Interviewer: What is the target?

Designer: It is a DUF1499 domain-containing protein from Psychromonas, possibly just one domain of it. The site combines a hydrophobic helix near the N-terminus with loops rich in aromatic residues. All structures and changes in binding here are computed, and none is confirmed by measurement.

Interviewer: The target sequence is: MKTHRLLTALTAAFAIVALGACSDKLPADSGLSGSSFTACPASPNCVSSDSDAGDSEHFIAPLRFESSPEKAWSAVREEMQVLARTTIIAEKKNYLHFEVRSAFWGFVDDVKLQLRPNEGIIAVFSASRSGYYDFAVNRKRIENIRNKLLKRGVITCTGC

The starting design, an 81-residue minibinder, is: DKEEIKQLTKDYKELKAETPRPYGNIIHALNEKKKKAKEEGSDEVEAIEKEKKKQTKIFSPFFKILKIMKKMILKLKKENQ

Predicted complex (target, then binder):
């Protein structure tokens, strides 16, 4: 099929031009400030469930469970690990930090998850390492994960 | 076949979602530079606007390629009926 080879050639032409656009340096901090995530920067390429709810640019609802914290935590780990170009770069008790790389232009995003059993949530943070605009990529990633977890019945939509 | 169309659709969606990022970030940086030039009374504003037009011209072919990919995927879906 010649159409597939044409599309492959067009995507390869994209890759050749997209040289060296983004920083992929690992952040120096642990991602936590006490019991919460470090604050989002002013740029709109960051969402956090620890942001003020009135900060609509940065706020995103946490992943809420009403039954098993263990099932919710295991499920989010599974759903994150099957995402393309996604790797665990730090794991602690009740905390996961994933790195997500874009397919073509070399952008790197960080996803941080914290299980908070006493609050009945998994707190979420997703932010780009570089640049100013992400065109809602970080928000869309978290909302897609939320939808998958809702379908699995491990979280609820209370306070979405 | 159906698997080929599914893979091409996935590649298109990822490329469509990503391609605004390098362009938008360059334009943002130039707009911030223009804001500073106006605050300082610098003559650079016209040069900055010229550079923004240059960057738009550089990225225009990539947005055209996305339109072509969409048309090709739709054509393949039609042919697979």
């Amino acid at each position: 099929m010649k159409t597939h080879r044409l599309l492959t050639a067009l995507t390869a032409a994209f890759a050749i031009v997209a040289l060296g656009a983004c920083s992929d340096k690992l952040p120096a901090d642990s991602g936590l400030s006490g019991s919460s995530f470090t604050a989002c920067p002013a740029s709109p390429n960051c969402v956090s469930s620890d942001s003020d709810a009135g900060d609509s640019e940065h706020f995103i609802a946490p992943l809420r469970f009403e039954s098993s914290p263990e099932k919710a935590w295991s499920a989010v780990r599974e759903e994150m690990q099957v995402l393309a170009r996604t790797t665990i770069i730090a794991e602690k008790k009740n905390y996961l930090h994933f790195e997500v790389r874009s397919a073509f232009w070399g952008f790197v995003d960080d996803v941080k998850l914290q299980l908070r059993p006493n609050e009945g949530i998994i707190a979420v943070f997703s932010a780009s390492r570089s640049g100013y605009y992400d065109f809602a990529v970080n928000r869309k990633r978290i909302e897609n994960i939320r939808n998958k977890l809702l379908k699995r019945g491990v979280i609820t939509c209370t306070g979405c | 076949d159906k698997e080929e169309i599914k893979q091409l659709t996935k590649d298109y969606k990822e490329l469509k979602a990503e391609t605004p990022r390098p362009y938008g970030n360059i334009i943002h940086a130039l707009n911030e530079k223009k804001k500073k030039a106006k605050e300082e009374g610098s003559d650079e504003v016209e040069a900055i606007e010229k550079e923004k037009k240059k960057q738009t011209k550089i990225f225009s072919p990539f947005f055209k390629i996305l339109k072509i990919m969409k048309k090709m995927i739709l054509k393949l879906k039609k042919e697979n009926q």

Each round edits the working design, the best binder so far. What happens with E4Q and F59Q?

Designer: Binder E4 rests against target H4, and binder F59 against target W105. The variant scores about level with the start, which stays the working design. Neither glutamine keeps a steady contact, so both original contacts seem dispensable here.

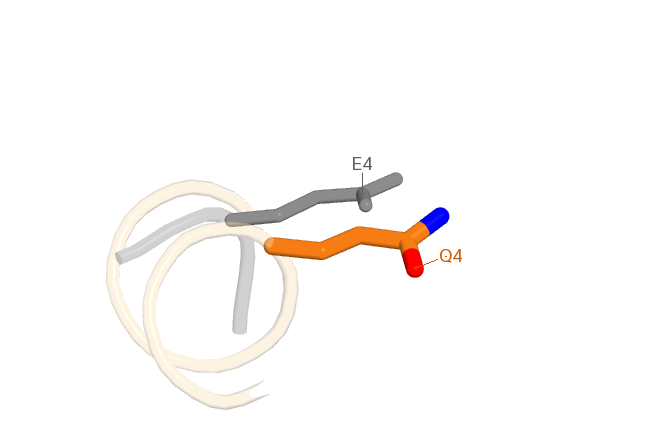
E4Q, with the old binder laid onto the new pose and no target residue near enough to draw; close-ups show old side chains gray, new ones orange and target residues blue. Only one of the repeated predictions is pictured each time, with dashes for its possible hydrogen bonds; some don't hold up in repeat predictions, and the text doesn't count them.

Interviewer: What about E4K with E18K?

Designer: Besides E4's contact with target H4, this replaces E18, which nestles against the target's S102–W105 loop, hydrogen-bonding to S102 and the backbone of A103, F104 and W105. Predicted affinity falls sharply. No reliable bound arrangement emerges. Backbone NH groups suit a carboxylate, and lysine cannot accept their hydrogen bonds, so I suspect E18K.

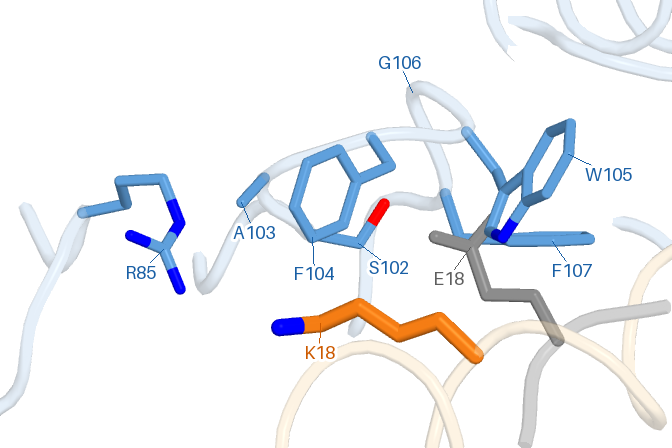
E18K beside target R85 and the S102–F107 loop.

Interviewer: And E18Q with R21E?

Designer: E18 holds that loop, while binder R21 forms a salt bridge with target D109, hydrogen-bonds to S128 and lies against F107, D134 and F135. This is a far poorer predicted binder. Its placement is uncertain, but losing one charge and reversing another beside target D109 could disrupt two polar anchors at once.

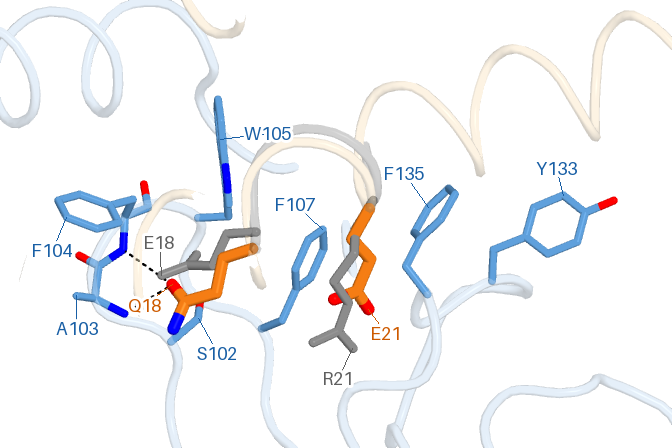
E18Q and R21E with target S102–W105, F107, Y133 and F135.

Interviewer: How do E14L and L76F fare?

Designer: Binder E14 makes a salt bridge with target R85, and L76, on the binder's second helix, touches target T3. The pair scores below the working design. Leucine reaches target F104, the phenylalanine finds no steady partner, and E18 loses its bond to target S102. The new hydrophobic contact apparently does not cover the losses.

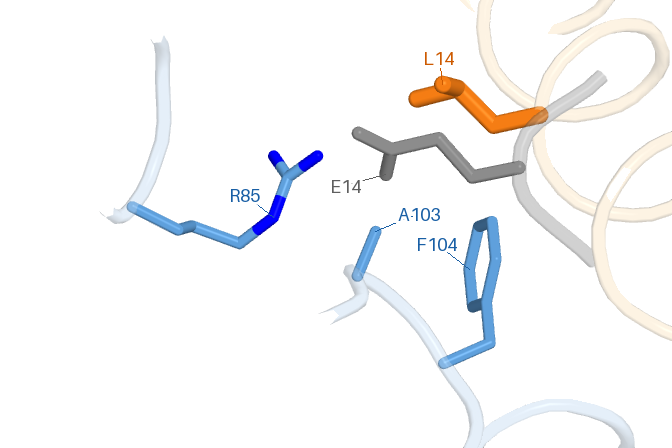
E14L near target R85, A103 and F104.

Interviewer: What do T19D and M72Y do?

Designer: Binder T19 hydrogen-bonds to target W105, and M72 sits against target T3 and L6. Predicted affinity falls a long way. The model cannot place this variant with confidence. A charge beside the tryptophan or a rigid ring against the target helix could each be responsible.

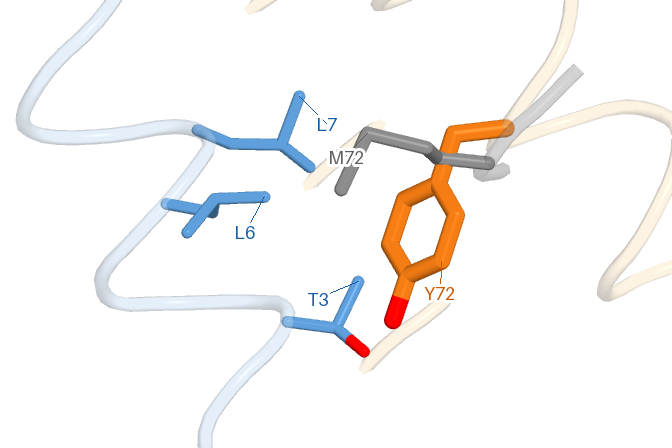
M72Y, laid onto the earlier design's pose, with target T3, L6 and L7.

Interviewer: What about H28K and F62W?

Designer: Binder H28 leans on target Y132 and Y133, while F62 fits among target F14, V17 and W105. The variant scores far below the working design. There is no dependable pose to inspect, though tryptophan may be too bulky and lysine lacks a ring to lay against the tyrosines.

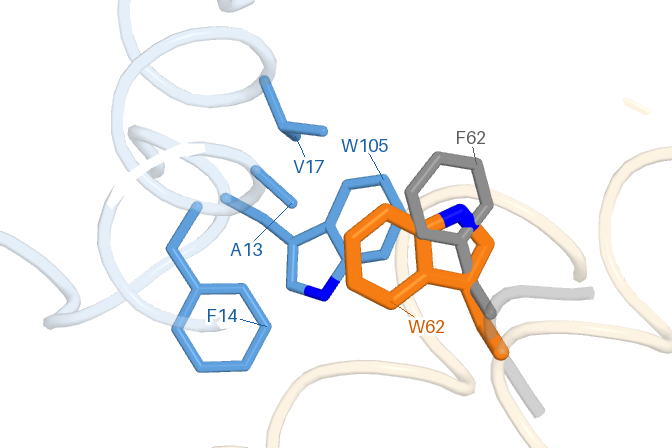
F62W among target A13, F14, V17 and W105.

Interviewer: And P20E with F59M?

Designer: Binder P20 touches target F135, and F59 touches target W105. The result is a poorer predicted binder. Glutamate still meets F135, but methionine has no steady contact, and the binder shifts, losing contacts with target L7, F104 and V17. Since F59 was replaceable earlier, losing the proline's backbone constraint may matter more.

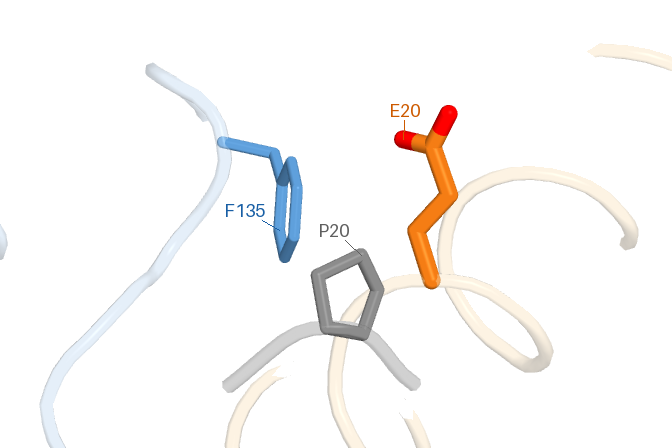
P20E beside target F135.

Interviewer: What comes of E14Q and G24A?

Designer: Binder E14 has its salt bridge to target R85, while G24 only grazes target Y133 and F135. Predicted affinity rises, and this becomes the working design. Q14 now lies against target F104 and A24 against F135. Binder D11 and L66 gain contacts, although E18 loses its bond to target S102. Alanine plausibly fills a gap and steadies the helix, but the two edits cannot be separated.

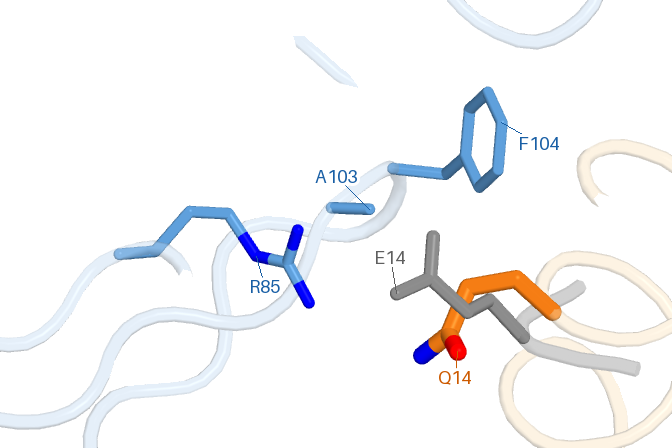
E14Q near target R85, A103 and F104.

Interviewer: From there, what about P20V and F62L?

Designer: Binder P20 meets target F135, and F62 spans target F14, V17 and W105. This scores below the working design. Valine keeps the F135 contact, while leucine reaches only F14. Either thinner packing or the missing proline could explain it.

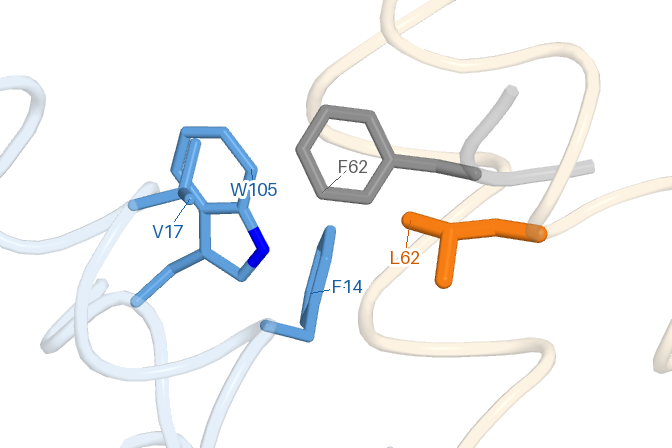
F62L with target F14, V17 and W105.

Interviewer: How about E18M and T19L?

Designer: Binder E18 bonds to the backbone of target A103–W105, and T19 bonds to and rests on W105. This is a much poorer predicted binder. The pose moves, with methionine against target T11, F104 and W105 and leucine against target F14. Only a bond from the binder's backbone to W105 links these positions to the loop by hydrogen bonding, suggesting that hydrophobic contact cannot replace the polar network.

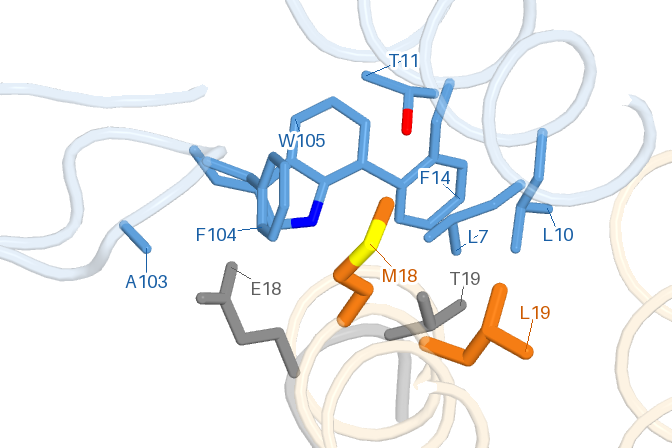
E18M and T19L with target T11, F14, F104 and W105.

Interviewer: And A24S with F59G?

Designer: Binder A24 contacts target F135, and F59 contacts target W105. Predicted affinity falls. Serine touches both target Y133 and F135, but glycine contacts nothing steadily, and the shifted binder loses contacts with target H4 and L7. Both replacements favor a helix less, which may contribute.

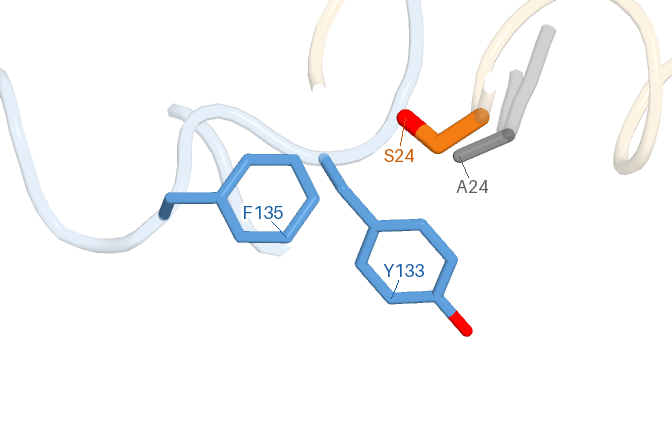
A24S beside target Y133 and F135.

Interviewer: What happens with E18I and P20D?

Designer: Binder E18 grips the target's loop backbone, and P20 sits on target F135. The variant scores below the working design. Aspartate keeps that contact and isoleucine meets target F104 and W105, but the pose shifts. The binder's backbone bonds to W105, probably a weak substitute for the carboxylate's several bonds.

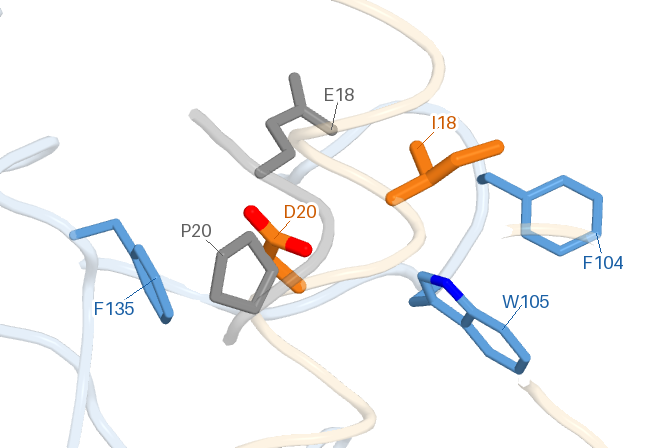
E18I and P20D, with the old binder laid onto the new pose, near target F104, W105 and F135.

Interviewer: What about E4N and P22V?

Designer: Binder E4 now hydrogen-bonds to target H4, and P22 lies against target W105 and F107. This is a better predicted binder and takes over as the working design. Asparagine still touches H4, and valine keeps both aromatic partners. E18 regains its bond to target S102, and R21 adds one to the backbone of target Y133. Removing this proline may let the helix seat those neighbors better, though E4N could contribute.

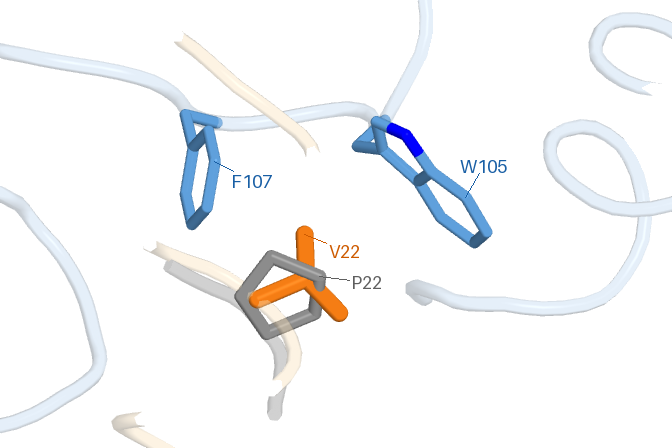
P22V against target W105 and F107.

Interviewer: And K52E with F62M?

Designer: Binder K52 has no lasting target contact, while F62 currently touches target F14 and V17. Predicted affinity is essentially unchanged, so the working design stays. E52 also makes no steady contact, and methionine reaches F14, V17 and W105. Position 62 apparently does not need a ring.

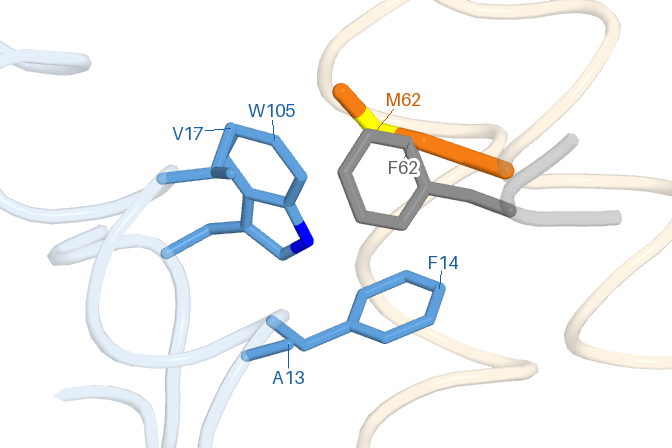
F62M among target A13, F14, V17 and W105.

Interviewer: How do N4Y and E18V fare?

Designer: Binder N4 touches target H4, and E18 has its full set of bonds to the target's S102–W105 loop. The pair scores well below the working design, a large drop. Tyrosine still meets H4, but valine only touches W105 and makes none of those bonds, which is the likeliest cause.

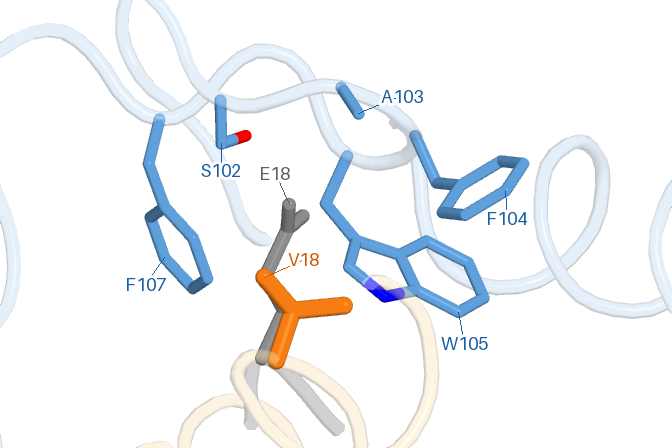
E18V beside target S102–W105 and F107.

Interviewer: What about V22K and F62L?

Designer: Binder V22 rests on target W105 and F107, and F62 on target F14 and V17. Predicted affinity rises, making this the working design. Lysine keeps both aromatic contacts, perhaps laying its long chain and positive charge near the rings, while leucine meets F14 and W105. F62L scored lower when paired with P20V, so its value may depend on context, or the accompanying edits may decide both results.

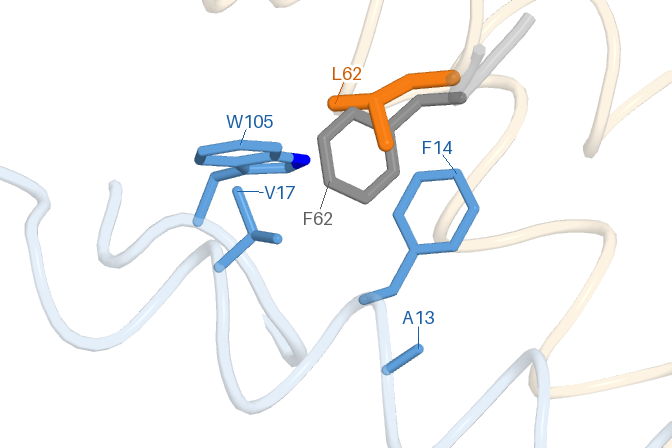
F62L with target A13, F14, V17 and W105.

Interviewer: And L62T with L66Y?

Designer: Both binder leucines contact target F14, and L62 also reaches target W105. The variant is a far poorer predicted binder. Neither replacement holds a steady contact, and binder I65 loses target L10. A small polar residue and a bulky ring probably fit this hydrophobic face badly.

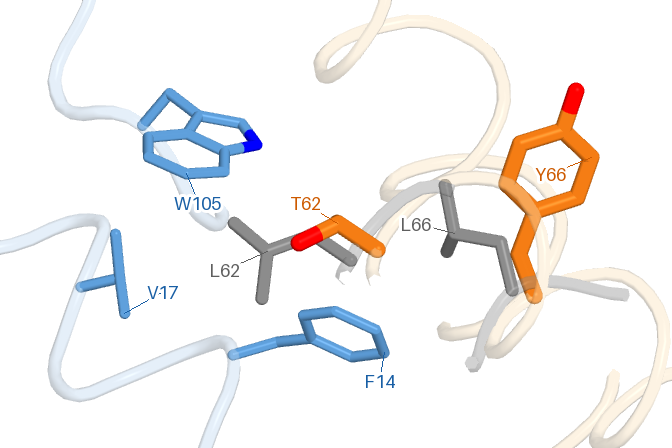
L62T and L66Y near target F14, V17 and W105.

Interviewer: What do N25M and M72H do?

Designer: Binder N25 hydrogen-bonds to the backbone of target Y132 and Y133, and M72 covers target T3, L6 and L7. This scores below the working design. Methionine at 25 lies against target F107, S130 and G131 without those bonds, while histidine loses L6. Both losses plausibly cost something.

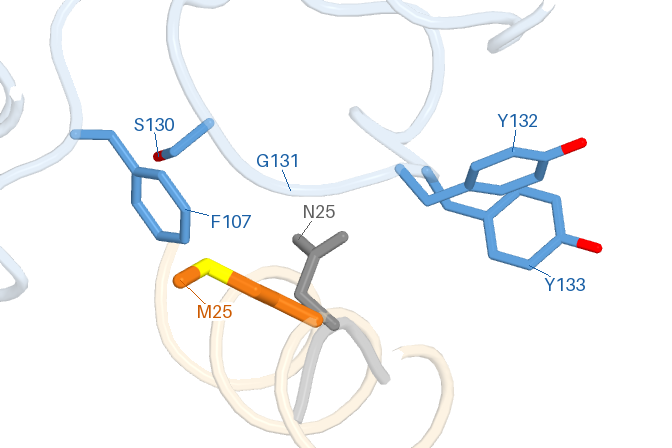
N25M with target F107 and S130–Y133.

Interviewer: Which design is best overall?

Designer: It is the one from the V22K and F62L round, a far better predicted binder than the start, with a confidently modelled interface. It carries E4N, E14Q, G24A, P22K and F62L.

Its sequence is: DKENIKQLTKDYKQLKAETPRKYANIIHALNEKKKKAKEEGSDEVEAIEKEKKKQTKIFSPLFKILKIMKKMILKLKKENQ

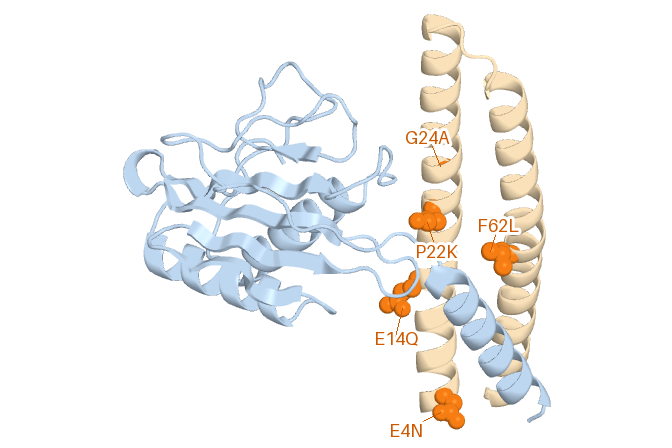
The final complex, with the target pale blue, the binder pale orange and side chains that differ from the start as orange spheres.

Interviewer: So what does this target want from a binder?

Designer: The predictions favor polar anchors on the binder's first helix and hydrophobic packing from its second. The clearest preference is glutamate at 18, bonded to the target's S102–W105 loop. Every variant replacing it scores lower, though each carries another edit. With less evidence, they favor keeping binder R21 against target D109 and S128, T19 against W105, and N25 and H28 against Y132 and Y133.

Around those anchors, they favor binder Q14 by target F104, a small alanine at 24 by F135, and lysine at 22 along W105 and F107. Proline looks worth keeping at 20, but not at 22. On the second helix, leucine, methionine or phenylalanine suits 62, while I65, L66, M69 and M72 cover the target's hydrophobic helix from T3 to F14.

The predictions argue against reversing the anchors' charges, trading their hydrogen bonds for hydrophobic contact, shrinking 62 to threonine, or putting tryptophan at 62, tyrosine at 66 or a ring at 72.